# A nanobody at the helical surface of a peptidoglycan-binding protein

An arginine projected from a helix of the target, a peptidoglycan-binding protein from Oscillospiraceae. With its long aliphatic stem and charged, hydrogen-bonding tip, it offered a nanobody both nonpolar and polar contacts. All structures and binding outcomes described here were computed rather than measured.

Target sequence: MYSTPSNEILRQAQQACKAMAPLLAPLEDCPVNGRHCAATRRNLCRLQRMMGLPQTGEADEAMVRRLQRLNQLCQVCVKAHGPGYAVN

Starting nanobody: QVQLQESGGGSVQAGGSLKLSCAASGRTFEDLIIGWFRQAPGQDREFVATILLEGTTIYADSVKGRFTISRDNAKNTGYLQMNSLKPEDTAVYYCAAVNILEDGPSSGFDYWGQGTQVTVSS

Numbering runs sequentially along each chain and follows no antibody scheme. At the start, that arginine, target Arg69, formed a salt bridge with Asp110 in the binder's CDR3 loop and hydrogen bonds with the loop's backbone. Hydrophobic binder side chains covered the target's Met50, Met51, Leu70, Leu73 and Cys77. Each trial made replacements in the template, the best binder so far.

## Trial 1. Val98Met and Gly104Pro

In CDR3, Val98, which rested on target Leu73, became methionine, and Gly104, which grazed target Arg69, became proline. Carrying both replacements, the binder formed a weaker predicted interaction than the template did. The variant could not be placed with confidence, so its contacts offered no explanation.

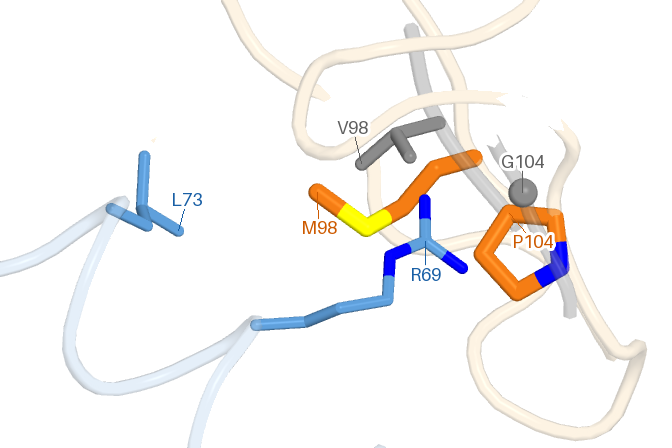
Val98Met and Gly104Pro near Arg69 and Leu73, with old side chains in gray, new ones in orange and target residues in blue. Here and below, any dashes link polar atoms that lie close in one sampled model; some don't hold up in repeat predictions, and the text doesn't count them.

## Trial 2. Leu101Asp and Phe109Tyr

Leu101 of CDR3, lying against target Leu53 and Arg66, became aspartate, while Phe109, on target Leu73, became tyrosine. Predicted binding held about level, and the template was kept.

Asp101 left target Leu53 but formed a salt bridge with Arg66, and Tyr109 still covered target Leu73. The backbones of binder Asp61 and Asn99 lost their hydrogen bonds to target His81 and Arg69, respectively. The new charge pair may have offset these losses.

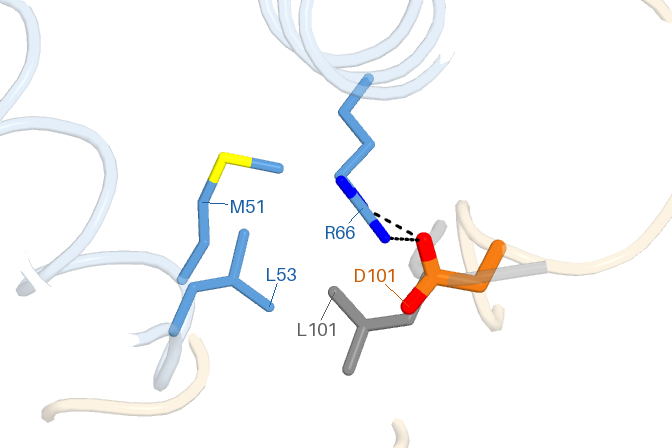
Leu101Asp with target Met51, Leu53 and Arg66.

## Trial 3. Ile100Thr and Asp110Leu

Threonine replaced Ile100, which nestled among target Met51, Arg69 and Leu70, and leucine replaced Asp110, the salt-bridge partner of Arg69. The binder's modelled grip was thereby loosened.

No reliable pose emerged. A smaller hydrophobic surface at position 100 or the missing charge at 110 could have been responsible, but the trial did not separate them.

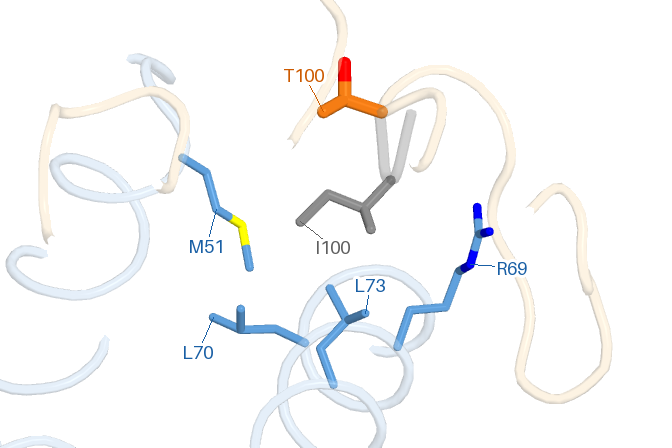
Ile100Thr, with the variant laid onto the earlier design's pose, beside target Met51, Arg69, Leu70 and Leu73.

## Trial 4. Ser107Thr and Gly108Ser

In CDR3, Ser107 leaned on target Gln72, and Gly108 brushed target Arg69 and Leu73. Introducing threonine and serine, respectively, brought no appreciable shift in predicted binding, and neither was adopted.

Thr107 stayed on Gln72, while Ser108 only skimmed target Arg69 and Val76. Binder Ser106 gained a backbone hydrogen bond to Arg69 as binder Asp61 lost its bond to target His81, perhaps an even exchange.

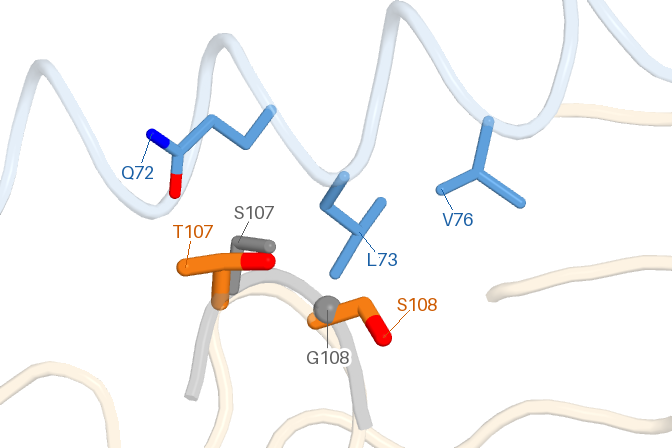
Ser107Thr and Gly108Ser with target Gln72, Leu73 and Val76.

## Trial 5. Leu53Pro and Gly108Ala

The binder's Leu53, in CDR2 against target Met51, became proline, and Gly108, at the fringe of target Arg69 and Leu73, became alanine. With this pair, the predicted interaction was stronger, and the variant became the template.

Pro53 made only glancing contact with target Met50. Ala108 set its methyl group on Leu73, while binder Ser107 eased away from target Gln72. Both replacements restrict backbone motion and might have steadied their loops, although this trial alone could credit neither.

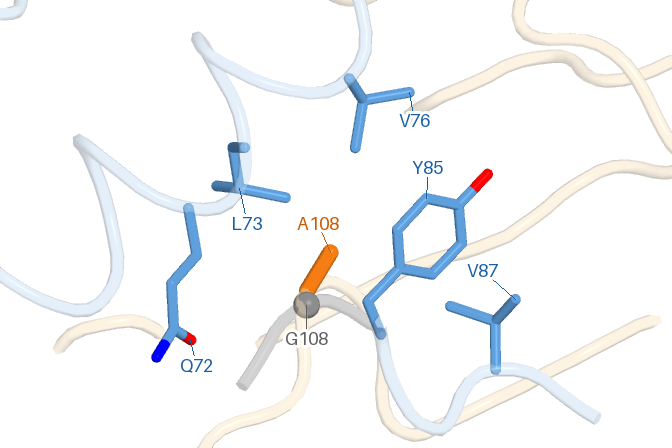
Gly108Ala with target Gln72, Leu73, Val76, Tyr85 and Val87.

## Trial 6. Leu101Val

Leu101, the CDR3 neighbour of target Leu53 and Arg66, was shortened to valine. Computed binding was essentially unchanged, so leucine stayed. Val101 still reached target Leu53 and made a backbone hydrogen bond to Arg66. Together with the earlier aspartate, this suggested a position tolerant of different side chains.

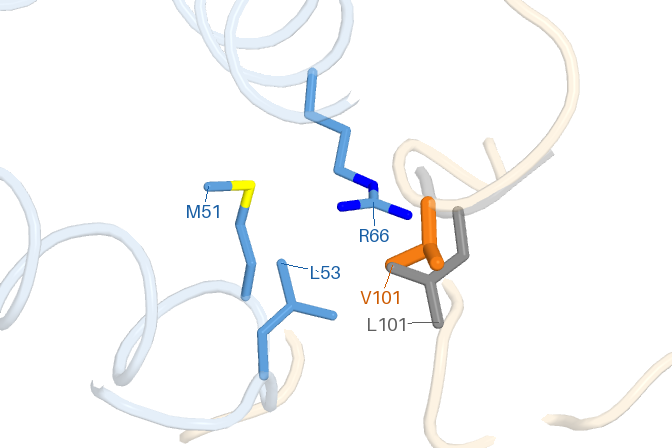
Leu101Val with target Met51, Leu53 and Arg66.

## Trial 7. Ala108Gly

The binder was altered by returning Ala108, which sat on target Leu73, to glycine. Its predicted grip remained much as it was, and the template retained alanine.

Gly108 merely grazed target Arg69. Binder Ser107 regained target Gln72, and framework Phe37 lost target Val76. Since this variant differed from the starting design only by Leu53Pro, the proline probably accounted for most of the gain in trial 5.

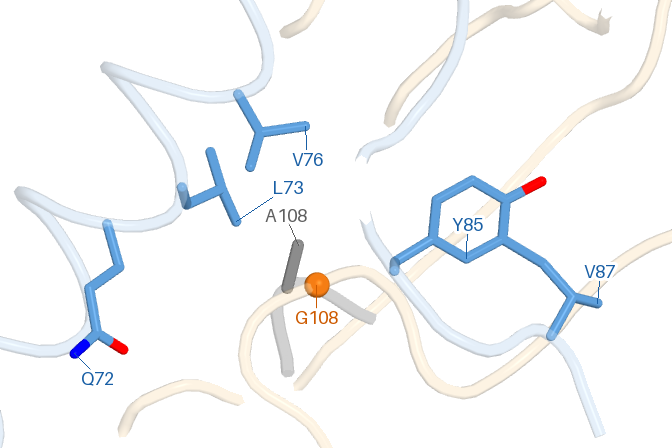
Ala108Gly with target Gln72, Leu73, Val76, Tyr85 and Val87.

## Trial 8. Pro105Gly and Ser107Trp

Pro105 and Ser107 of CDR3 both lay lightly against target Arg69, the serine also brushing target Gln72. Putting glycine at 105 and tryptophan at 107 produced no clear shift in computed binding, and the template stood.

Gly105 remained marginal, while Trp107 bonded to Arg69 through its backbone. The large indole ring apparently found no surface to cover.

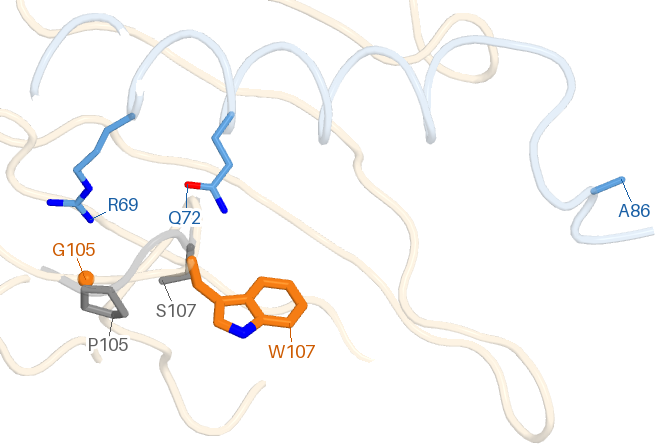
Ser107Trp and Pro105Gly with target Arg69, Gln72 and Ala86.

## Trial 9. Thr50Leu and Asp103Pro

Thr50 of CDR2, which had no lasting contact with the target, became leucine. Asp103 of CDR3, salt-bridged to target Arg65, became proline. Carrying these replacements, the binder was predicted to interact more strongly, and both passed into the template.

The pose shifted, with Leu50 meeting target Cys77 and Pro103 just reaching target Arg69. The Arg65 salt bridge disappeared, as did the packing of binder Phe37, Leu101 and Ala108 on target Val76, Arg66 and Leu73, respectively. New hydrophobic contact, a stiffer loop or both may have outweighed those losses.

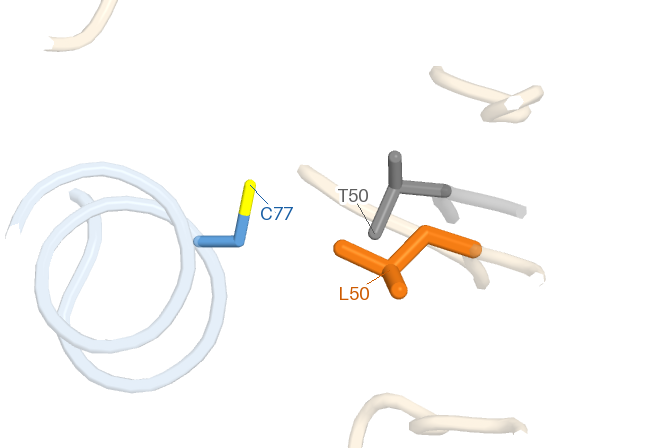
Thr50Leu with target Cys77.

## Trial 10. Glu54Tyr and Asn99Asp

Glu54 of CDR2 lay along target Arg49 and Met50, bonding backbone to backbone with the methionine, and the backbone of Asn99 bonded to target Arg69. They became tyrosine and aspartate, respectively. Predicted binding worsened greatly.

In a shifted pose, Tyr54 rested on target Met50 and Gly52, Asp99 scarcely reached Arg69, and neither kept its hydrogen bond. Removing an acid from beside Arg49 or disturbing the backbone bonds could have contributed, so neither replacement could be blamed alone.

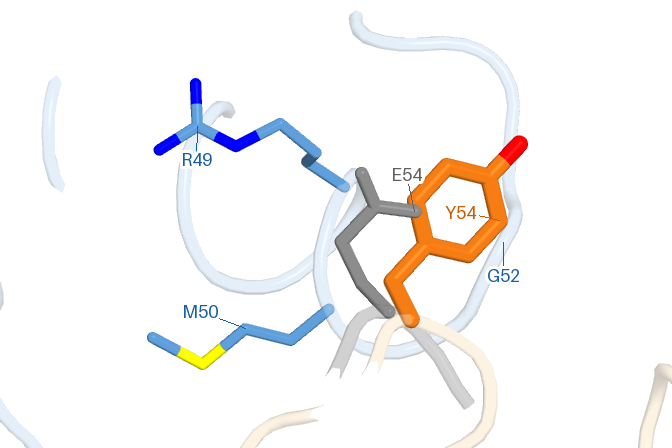
Glu54Tyr with target Arg49, Met50 and Gly52.

## Trial 11. Ile100Lys

Lysine took the place of Ile100, the CDR3 residue set among target Met51, Arg69 and Leu70. The binder's modelled grip was severely loosened.

Lys100 hydrogen-bonded to the backbone of target Met51 and Gly52 and lay against the target's Met51 and Leu53, giving up Arg69 and Leu70. The binder moved, gaining contacts elsewhere while its Leu101 lost target Leu53. As the threonine variant had hinted, this patch seemed to need a hydrophobic side chain, and a positive charge near Arg69 may have added to the cost.

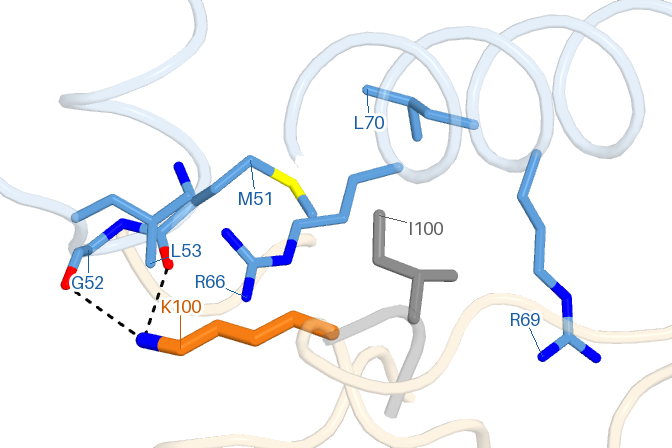
Ile100Lys with target Met51, Gly52, Leu53, Arg66, Arg69 and Leu70.

## Trial 12. Phe109Thr

Phe109 of CDR3 covered target Leu73. Introducing threonine there gave a steep decline in predicted binding.

Thr109 only grazed target Arg69, and as the pose changed, binder Leu50 moved from target Cys77 to Leu73. A small polar side chain probably could not replace the broad nonpolar face that the ring had presented to the helix.

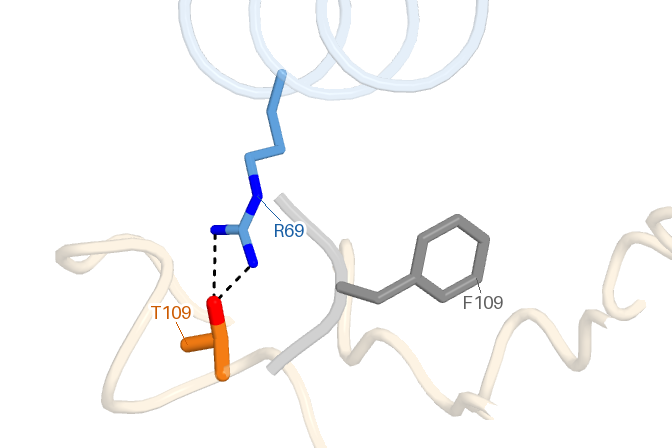
Phe109Thr near target Arg69, with the old binder laid onto the new pose.

## Trial 13. Ala108Val and Phe109Tyr

Ala108, by now in faint contact with target Arg69, became valine, and Phe109, on target Leu73, became tyrosine. The resulting interaction was computed to be weaker than the template's.

Both new side chains pressed on Leu73 in an altered pose. Because tyrosine had been tolerated in trial 2, crowding by the branched valine was plausible, although that trial had involved a different template and partner replacement.

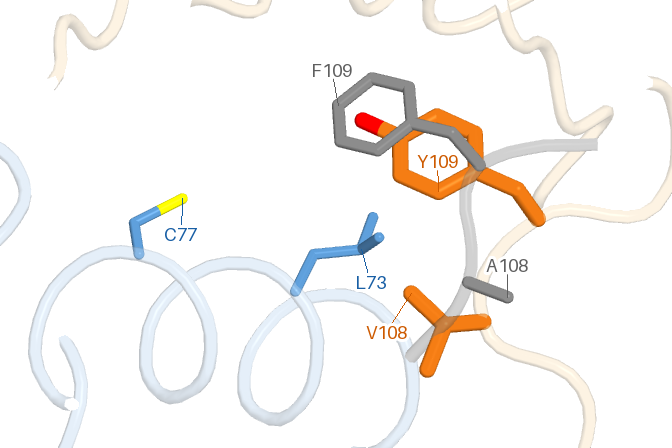
Ala108Val and Phe109Tyr with target Leu73 and Cys77.

## Trial 14. Pro53Ser and Phe109Leu

Pro53 of CDR2, which in this template rested on target Met51, became serine, while Phe109, over target Leu73, became leucine. Binding worsened in the prediction.

Ser53 only skimmed target Met50, Met51 and Gly52, whereas Leu109 kept hold of Leu73. The pose shifted, bringing binder Glu46 onto target Tyr85 and binder Leu50 from target Cys77 to Leu73. The cost may have come from losing the proline's rigidity and packing, the aromatic ring, or both.

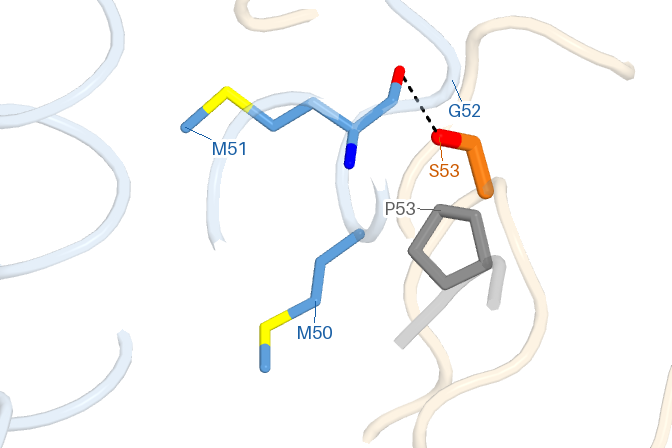
Pro53Ser with target Met50, Met51 and Gly52.

## Trial 15. Ile58Leu

Ile58 of CDR2, in contact with target Leu24 and Cys74, was exchanged for its isomer leucine. The binder's predicted grip was thereby tightened, and this variant became the template.

Leu58 fitted against target Leu23, Cys74 and Val78. In the framework, Asp44 gained target Pro83 and Trp112 gained target Val87, while Leu50 of CDR2 left target Cys77. Moving the branch one carbon outward probably suited this hydrophobic patch better and may have helped the framework settle against the target's terminal loop.

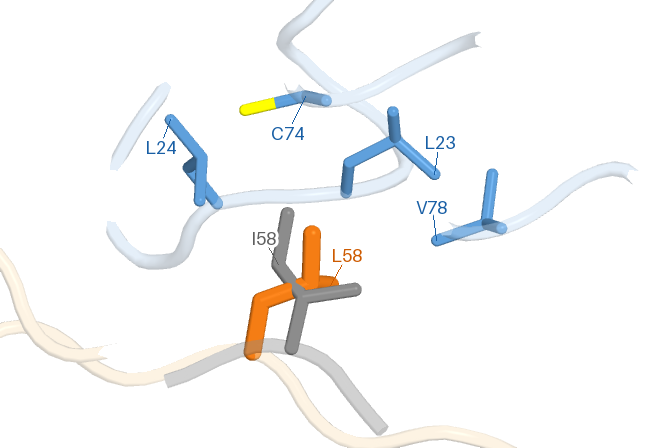
Ile58Leu with target Leu23, Leu24, Cys74 and Val78.

## Trial 16. Pro105Asp and Phe109Met

In CDR3, the backbone of Pro105 now bonded to target Arg69, and Phe109 remained on target Leu73. Introducing aspartate and methionine, respectively, led to a decline in computed binding.

Asp105 made no persistent contact, and Met109 only brushed Arg69 and Leu73. In the shifted pose, binder Val98 reached Leu73 and binder Pro103 and Ala108 engaged Arg69, but Leu58 lost target Leu23 and Ile100 lost target Leu70. More flexible residues may have let the loop rearrange at the expense of its hydrophobic fit.

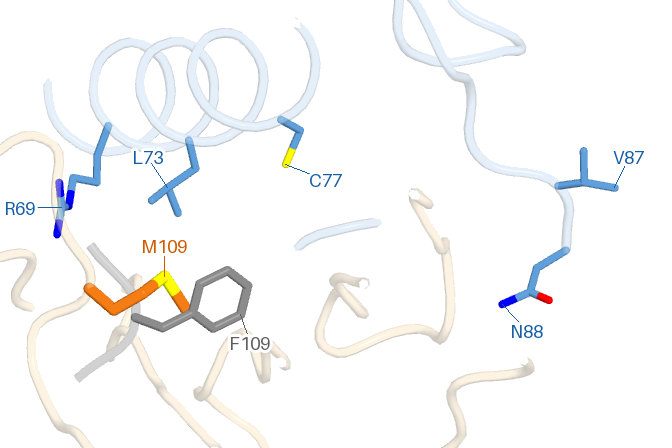
Phe109Met with target Arg69, Leu73, Cys77, Val87 and Asn88.

## The final design and the target's preferences

The best design came from trial 15 and carried Thr50Leu, Leu53Pro, Ile58Leu, Asp103Pro and Gly108Ala. It was predicted to bind far better than the starting nanobody, with moderate confidence in its modelled interface.

Final nanobody: QVQLQESGGGSVQAGGSLKLSCAASGRTFEDLIIGWFRQAPGQDREFVALILPEGTTLYADSVKGRFTISRDNAKNTGYLQMNSLKPEDTAVYYCAAVNILEPGPSSAFDYWGQGTQVTVSS

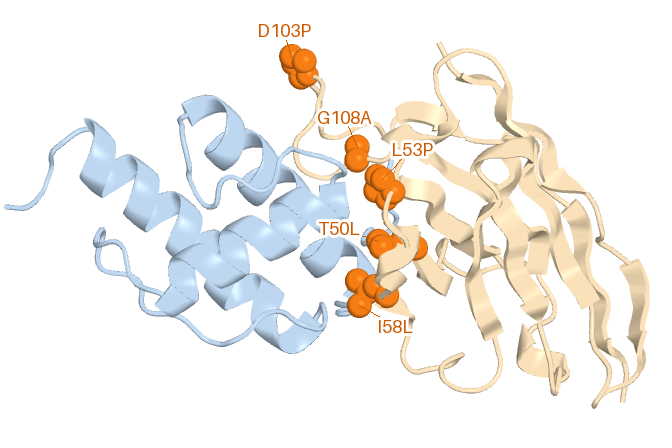
The whole final complex, with the target in pale blue, the binder in pale orange and side chains that differ from the start as orange spheres.

The predictions favored hydrophobic cover for the target's helices: isoleucine at binder position 100 against Met51 and Leu70, an aromatic ring at 109 over Leu73, and leucine at 58 among Leu23, Cys74 and Val78. They also favored proline at 53, and Leu50 with Pro103 as a pair. In the best model, target Arg69 was held by binder Asp110 and the backbones of Asn99, Glu102 and Pro105, while binder Glu54 lay beside target Arg49 and bonded to the backbone of Met50.

Binder positions 101 and 107 appeared permissive. The predictions argued most clearly against a positive charge at 100, a small polar residue at 109, and Glu54Tyr combined with Asn99Asp. Leucine or methionine at 109 and removal of the acid at 110 were also disfavored, though each was seen only alongside another replacement.